The target is a DUF4160 domain-containing protein from the Terrabacteria group.

Target sequence: MPKVLEFGPYILFFWVGENGEPVHVHVAVRRPSQNATKIWLTAAGGCLVAHNRSKIPARDLEDIKELVVLNHAYICDKWRRVFDGDLSFYC

Starting nanobody, numbered sequentially along the chain: QVQLQESGGGLVQAGGSLRLSCAASGNIFGDDEDGWYRQAPGKEREFVAAIIYNGNTGYADSVKGRFTISRDNAKNTVYLQMNSLKPEDTAVYYCASGDPLYWGQGTQVTVSS

Predicted starting complex, target first:
């Protein structure tokens, strides 16, 4: 699983085999987890929390969303490299 | 163990409409992300549409303006209204829930020219 970014105890990452999906990141504490929180990136350069299954505290979640927005281009570029140029957005 | 069952697929002429339904055996819709994916022969499965816990929806670029996802929590069912169908929409359509965690068996949609 490609690690994309870190923020304190959190890692942001992609799962293998996400070809054909809009660009998104999963967020977990220290290592990838099936309970990881999911965040969609939007075409306008923002993001949208798909679900917060890992129950990241609201303050940390807002900081993570800001990190995603600030690194939007980088995350999209990483997605293209991992998934063979395939890039689309949830909304 | 939750099971998802699609219905409403079939053969339709280009320009036509179909409405897909997905019924769940458990009460799982609305708590997470629910959606539709499709797979054409020889291609990878691709995202079609999703609706998240707060009702926000997202669509693949190829279906925007033509397809509409909706959810009826009282019936534990997710729908995909497909209008202005094109031959390129021919695929097996899968409903899915939970990132996805659960997948249906799929329903065939065939659009003839």
């Amino acid at each position: 699983m490609p690690k994309v970014l870190e923020f304190g105890p959190y890692i942001l990452f992609f799962w293998v085999g996400e070809n054909g999906e809009p660009v998104h990141v999963h967020v977990a504490v220290r290592r990838p987890s099936q309970n990881a929180t999911k965040i969609w990136l939007t075409a306008a350069g923002g993001c949208l929390v798909a679900h917060n299954r890992s129950k990241i505290p609201a303050r940390d979640l807002e900081d993570i969303k800001e990190l995603v927005v600030l690194n939007h281009a980088y995350i999209c570029d990483k997605w293209r490299r991992v998934f063979d140029g395939d890039l689309s957005f949830y909304c | 163990q939750v099971q998802l069952q699609e219905s409403g697929g079939g053969l339709v002429q280009a320009g036509g409409s179909l409405r897909l339904s997905c019924a769940a055996s458990g009460n799982i819709f609305g708590d997470d992300e629910d959606g539709w994916y499709r797979q054409a022969p020889g291609k990878e499965r691709e995202f079609v549409a999703a609706i998240i816990y707060n009702g926000n929806t997202g669509y693949a670029d190829s279906v925007k303006g033509r397809f509409t996802i909706s959810r009826d929590n009282a019936k534990n069912t997710v729908y995909l209204q497909m209008n202005s169908l094109k031959p390129e929409d021919t695929a097996v359509y899968y409903c899915a829930s939970g990132d996805p965690l659960y997948w249906g068996q799929g329903t065939q949609v065939t659009v003839s020219s």

All structures and outcomes described here are computed predictions that have not been checked by experiment.

The first mutant of the nanobody, Glu33→Met with Asn56→Leu and Thr57→Val, ranks far lower than the starting design, which remains the current lead. In CDR1, Met33 still rests against target Trp40 but loses glutamate's hydrogen bond to it and the salt bridge to target Lys38. These losses plausibly outweigh a new contact between CDR2 Leu56 and target Leu48, although no replacement is isolated.

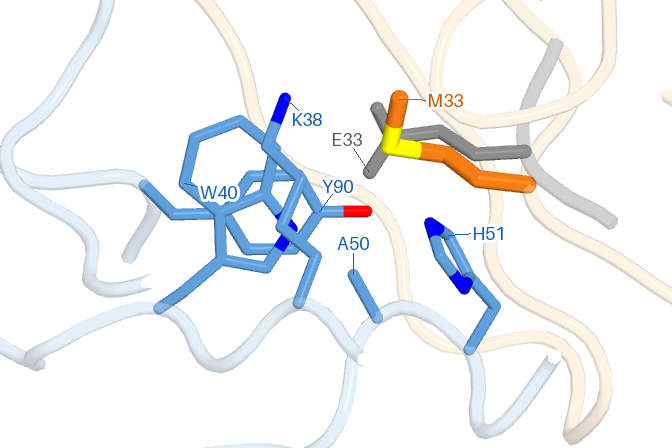
Glu33→Met near target Lys38 and Trp40, with the old side chain gray, the new one orange and target residues blue. Each close-up shows one of several predicted models, with close polar atoms joined by dashes; the text goes by what most predictions agree on, which may be fewer bonds.

Combining Asp32→Pro, Ile52→Val and Tyr53→Trp gives a mutant that ranks lower than the current lead. Originally, CDR1 Asp32 pairs with target Arg53, while both CDR2 residues lie against target Ala50. The mutant docks differently, with all three new side chains meeting target Trp15.

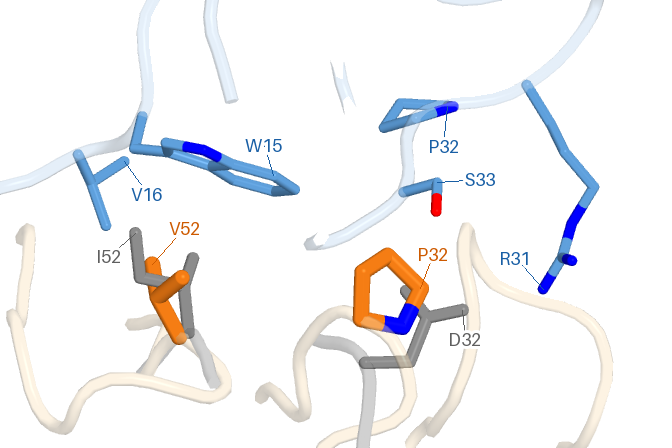
Asp32→Pro and Ile52→Val near target Trp15, Val16 and Pro32, with the old binder superposed on the new pose.

With Asp32→Ser, Glu33→Leu and Asp99→Ile, the nanobody ranks far lower. It cannot be placed reliably on the target, perhaps because the three lost carboxylates supplied its salt bridges to target Arg53 and Lys38.

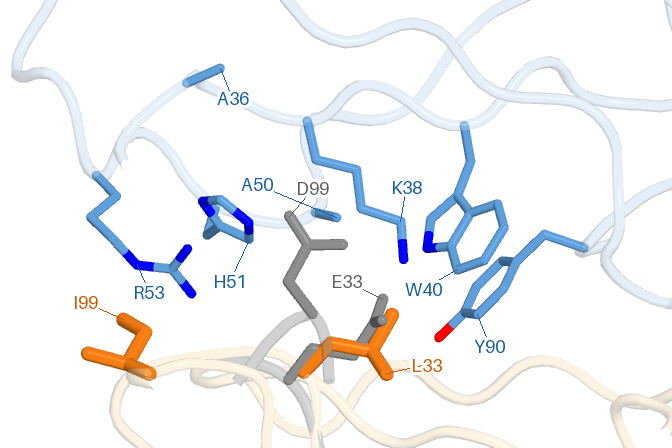
Glu33→Leu and Asp99→Ile in the earlier pose, near target Lys38, Trp40 and His51.

The CDR2 mutant Ala50→Ser, Ile51→Leu and Gly58→Pro ranks far lower. In the current lead, binder Ala50 and Gly58 form backbone hydrogen bonds with target Tyr90, which Ile51 only grazes. Proline restricts the backbone and lacks an amide hydrogen, which may explain why the mutant's docking is uncertain.

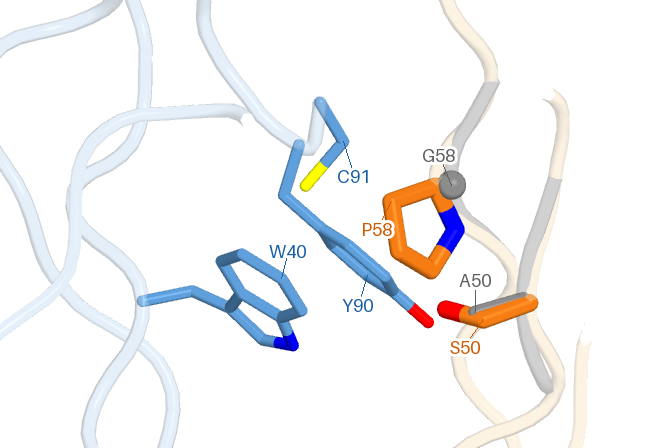
Gly58→Pro and Ala50→Ser in the earlier pose, near target Trp40 and Tyr90.

Asp32→Tyr alone ranks about level with the current lead and is not kept. Tyrosine lies against target His51 and Arg53, apparently compensating for the lost salt bridge to Arg53. Elsewhere, binder Asp99 loses its hydrogen bond to target His26.

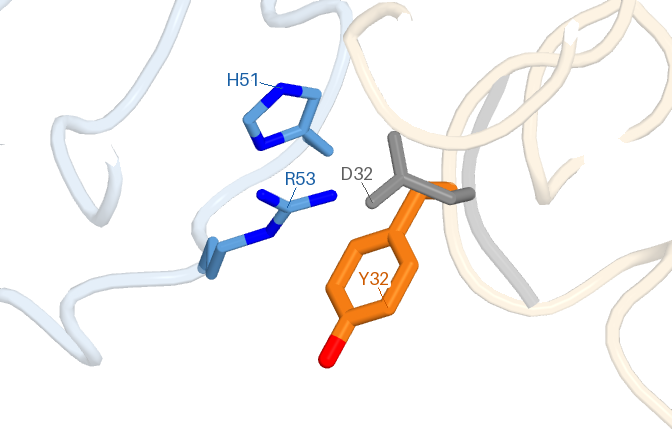
Asp32→Tyr beside target His51 and Arg53.

Together, Tyr53→Arg, Gly58→Leu and Asp99→Ser rank far lower. No dependable complex emerges, so the cause is open. Serine cannot reproduce the salt bridge from CDR3 Asp99 to target Lys38, and leucine adds bulk where Gly58 meets target Tyr90.

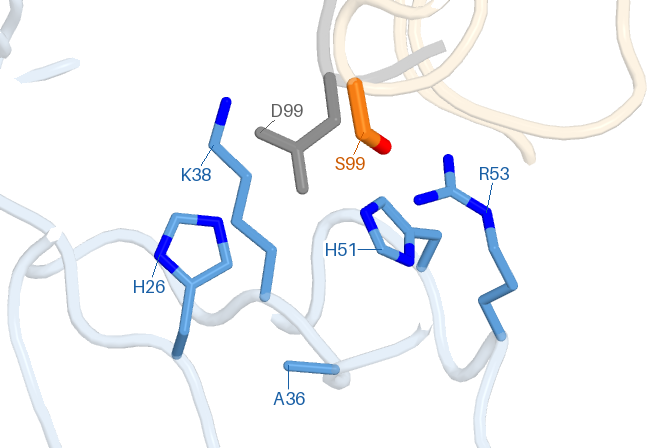
Asp99→Ser in the earlier pose, near target His26, Lys38 and His51.

The single CDR3 replacement Gly98→Ala ranks far lower. Gly98 makes a backbone hydrogen bond to target Arg53, and one added methyl group leaves the docking unresolved. The loop may need glycine's small size or its unusual backbone angles.

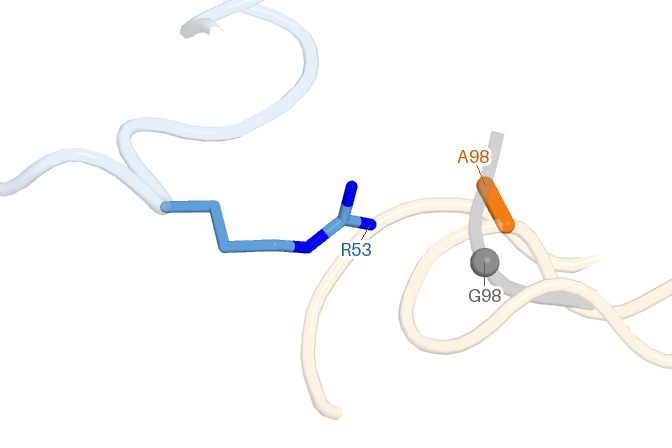
Gly98→Ala in the earlier pose, beside target Arg53.

A mutant carrying Asp32→Asn, Ile51→Thr and Ile52→Gln ranks far lower. Its position on the target is poorly defined. Since tyrosine at position 32 is tolerated without a charge, a likelier cause is polar glutamine replacing the isoleucine against target Ala50, though the effects are not separated.

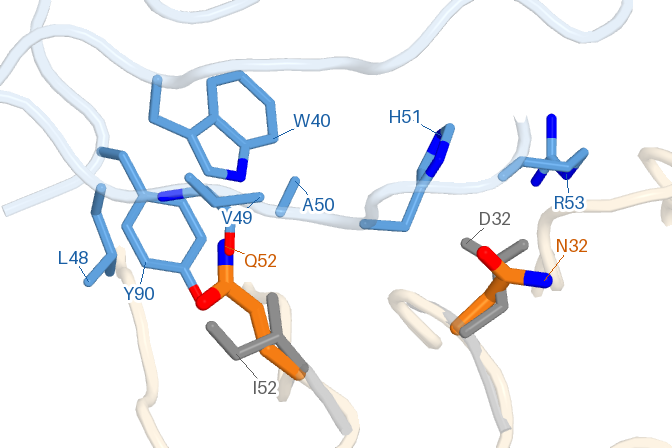
Ile52→Gln and Asp32→Asn in the earlier pose, near target Ala50, His51 and Arg53.

Tyr53→Arg, Gly58→Arg and Tyr59→Phe, all in CDR2, rank far lower in combination and yield no reliable placement. The hydrogen bond between binder Tyr59 and target Tyr90 joins two backbones, so phenylalanine could in principle retain it. The arginines are more suspect, particularly the one replacing glycine.

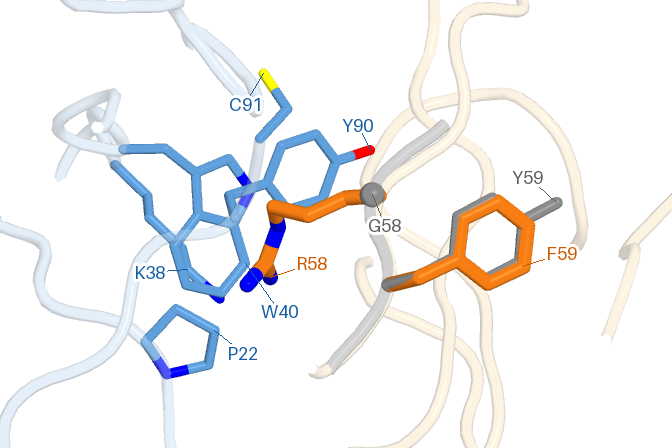
Gly58→Arg and Tyr59→Phe in the earlier pose, near target Trp40, Tyr90 and Cys91.

Leu101→Asp ranks higher, and this mutant becomes the current lead. The CDR3 leucine has no consistent contact with the target, whereas aspartate forms a salt bridge with target Arg53. This pairing appears to outweigh the loss of both the Gly98 hydrogen bond to that arginine and the Asp99 salt bridge to target Lys38.

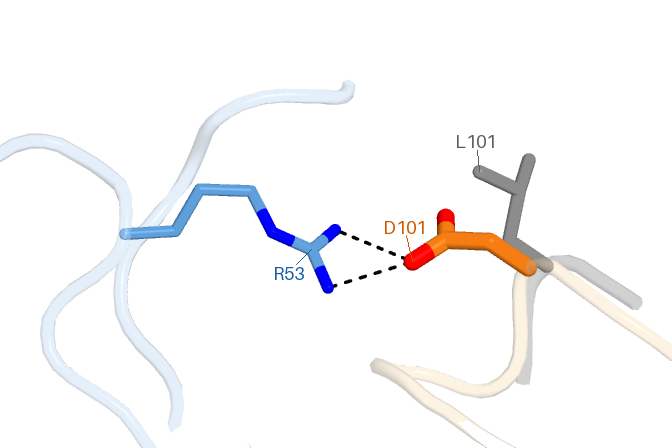
Leu101→Asp beside target Arg53.

On this new background, Ile52→Glu ranks far lower. A hydrophobic side chain against target Ala50 gives way to a carboxylate, and the docking becomes uncertain. Burying a charge on this nonpolar patch is probably costly.

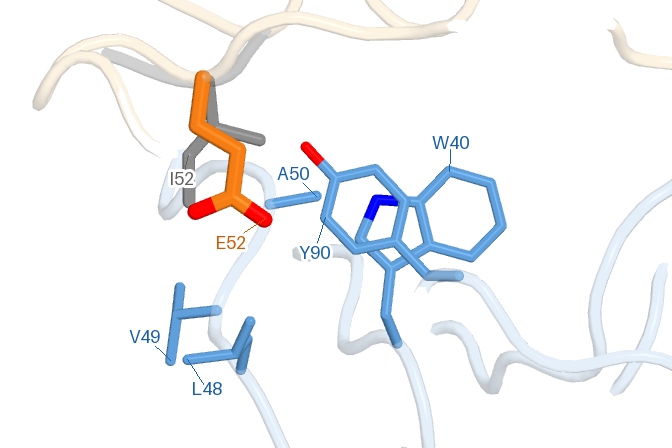
Ile52→Glu in the earlier pose, near target Trp40, Ala50 and Tyr90.

When Asp32→Gly, Tyr53→Thr and Asp99→Pro are combined, the mutant ranks far lower and has no well-defined orientation. In the current lead, Tyr53 only brushes the target, but Asp32 pairs with target Arg53 and Asp99 hydrogen-bonds to target His26 and His51. Removing those side chains while altering the flexibility of two loops could account for the drop.

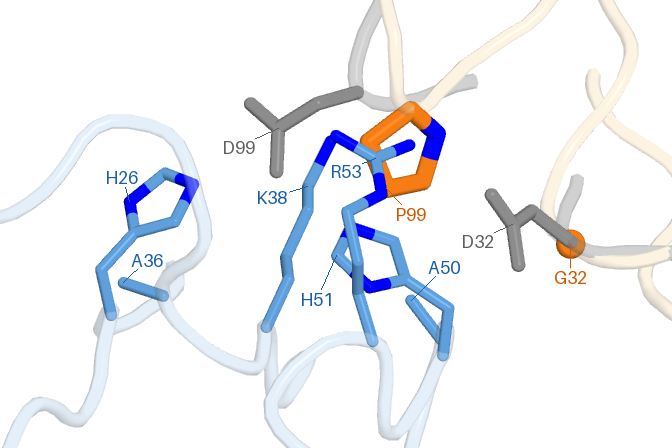
Asp99→Pro and Asp32→Gly in the earlier pose, near target His26, His51 and Arg53.

Gly58→Leu by itself ranks far lower. Replacing this glycine is thus enough to unsettle the predicted complex. Its backbone hydrogen bond to target Tyr90 probably requires an approach too close to admit a side chain.

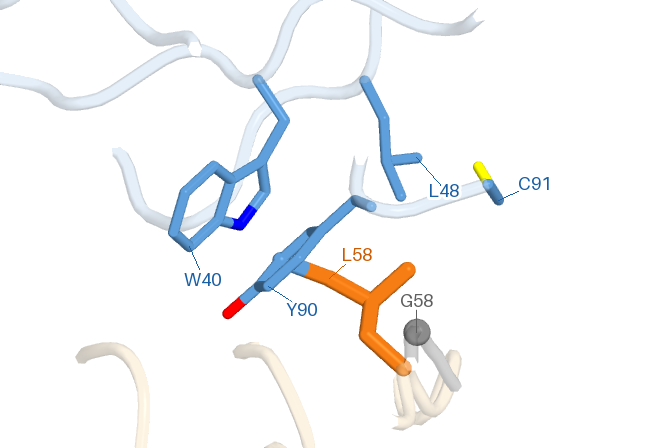
Gly58→Leu near target Trp40, Leu48 and Tyr90.

The combination of Asn56→Arg, Gly58→Ser and Tyr59→His ranks far lower. All three original residues hold target Tyr90 through backbone hydrogen bonds, and the mutant finds no convincing fit. Even serine may be too large at position 58, but its neighbors could share the blame.

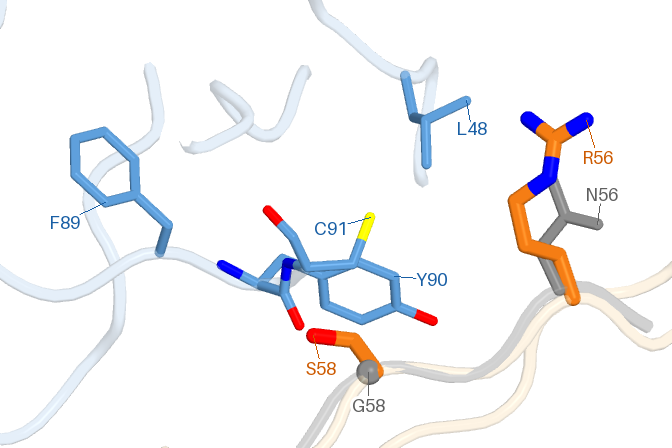
Asn56→Arg and Gly58→Ser in the earlier pose, near target Phe89, Tyr90 and Cys91.

With Ile52→Phe, the mutant ranks far lower and cannot be docked with confidence. Hydrophobicity alone therefore seems insufficient opposite target Ala50, where a rigid aromatic ring may not fit the space isoleucine occupies.

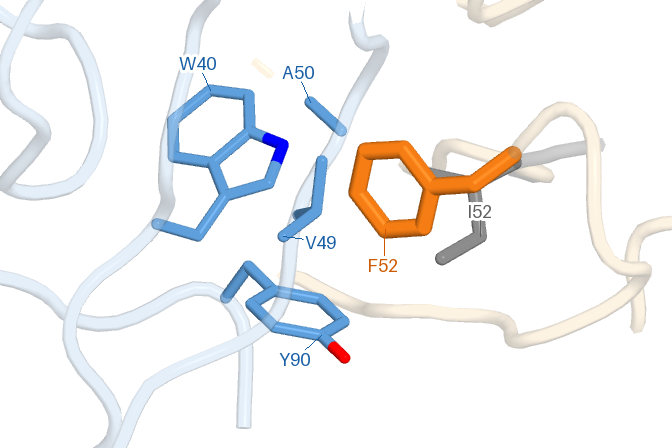
Ile52→Phe near target Trp40, Ala50 and Tyr90.

Asp32→Tyr, Ile52→Leu and Pro100→Lys together rank higher, and all three join Asp101 in the current lead. Leu52 keeps the contact with target Ala50 and also reaches target Trp40 and Tyr90, suggesting a better fit of shape. In CDR3, where proline made no lasting contact, Lys100 forms a salt bridge with target Glu21, despite lying near the like charge of target Lys38. Tyr32 again trades a salt bridge for packing against target His51 and Arg53.

Nearby, binder Tyr53 settles against target Ala50 and His51, and Gly98 regains its hydrogen bond to target Arg53. Binder Asp99 leaves target His26 and loses a backbone hydrogen bond to target Lys38. The earlier neutral result for Asp32→Tyr points toward the other two replacements, but neither can be credited individually.

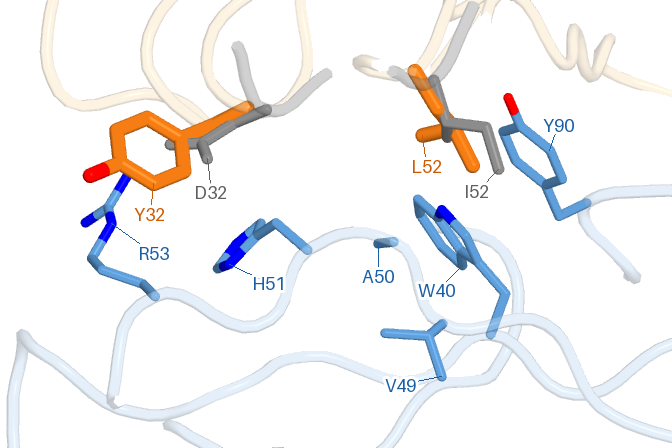
Ile52→Leu and Asp32→Tyr near target Trp40, Ala50, His51, Arg53 and Tyr90.

Asp99→His ranks far lower than the current lead. Here aspartate has a salt bridge to target Lys38 and a hydrogen bond to target His51. Histidine touches target His26 and Lys38 but makes neither polar interaction, suggesting that packing cannot substitute for the carboxylate.

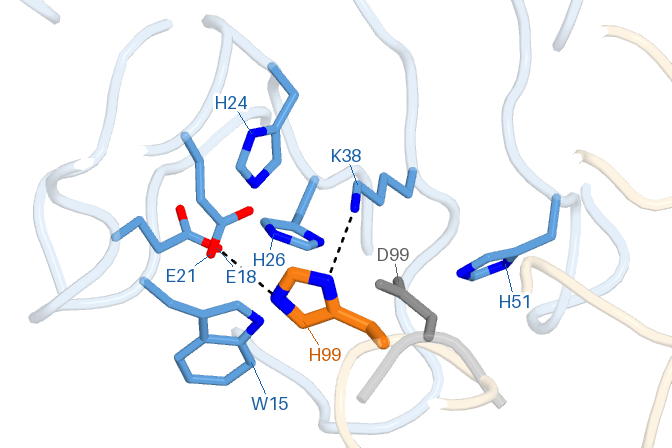
Asp99→His near target His26, Lys38 and His51.

The mutant with Tyr32→Asp, Lys100→Gly and Asp101→Leu ranks far lower. Asp32 recovers its salt bridge to target Arg53, but positions 100 and 101 lose theirs to target Glu21 and Arg53, and binder Tyr53 slips off target His51. The missing CDR3 charges are the likeliest cause, consistent with the gain from Leu101→Asp alone.

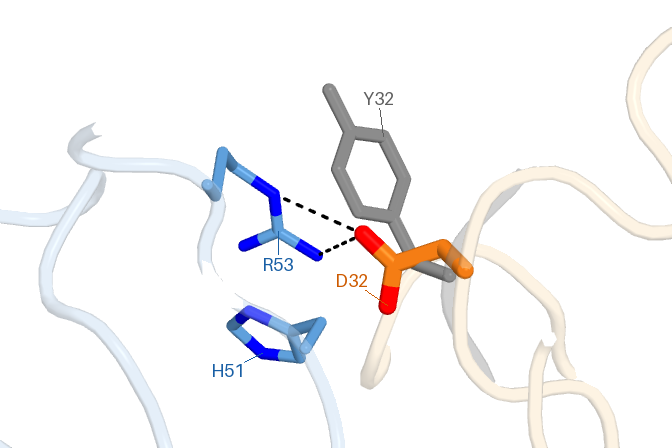
Tyr32→Asp beside target His51 and Arg53.

The best design overall carries Asp32→Tyr, Ile52→Leu, Pro100→Lys and Leu101→Asp. It ranks far higher than the starting nanobody, and its interface is predicted with confidence.

Final sequence: QVQLQESGGGLVQAGGSLRLSCAASGNIFGDYEDGWYRQAPGKEREFVAAILYNGNTGYADSVKGRFTISRDNAKNTVYLQMNSLKPEDTAVYYCASGDKDYWGQGTQVTVSS

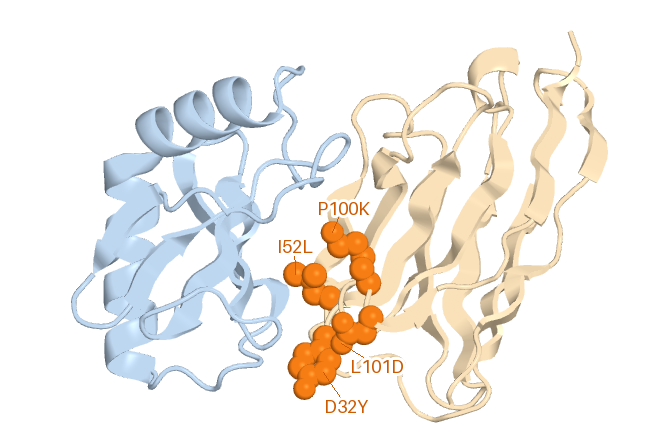
The final complex, with the target pale blue, the binder pale orange and side chains that differ from the start as orange spheres.

For this target, the predictions favor a binder with complementary charges: Glu33 and Asp99 for target Lys38, Asp101 for target Arg53, and probably Lys100 for target Glu21. They also favor a medium-sized aliphatic residue at position 52, where leucine meets target Trp40, Ala50 and Tyr90. Position 32 accepts either aspartate or tyrosine, and Tyr53 covers target Ala50 and His51. The framework aromatics Tyr37 and Phe47, which are never varied, contact the target loop around Glu21.

The models further favor preserving the backbone hydrogen bonds from binder positions 50, 56, 58 and 59 to target Tyr90. They argue against replacing Gly58 or Gly98, placing an acidic or bulky aromatic side chain at position 52, and removing the carboxylate at position 99 or, less certainly, at position 33.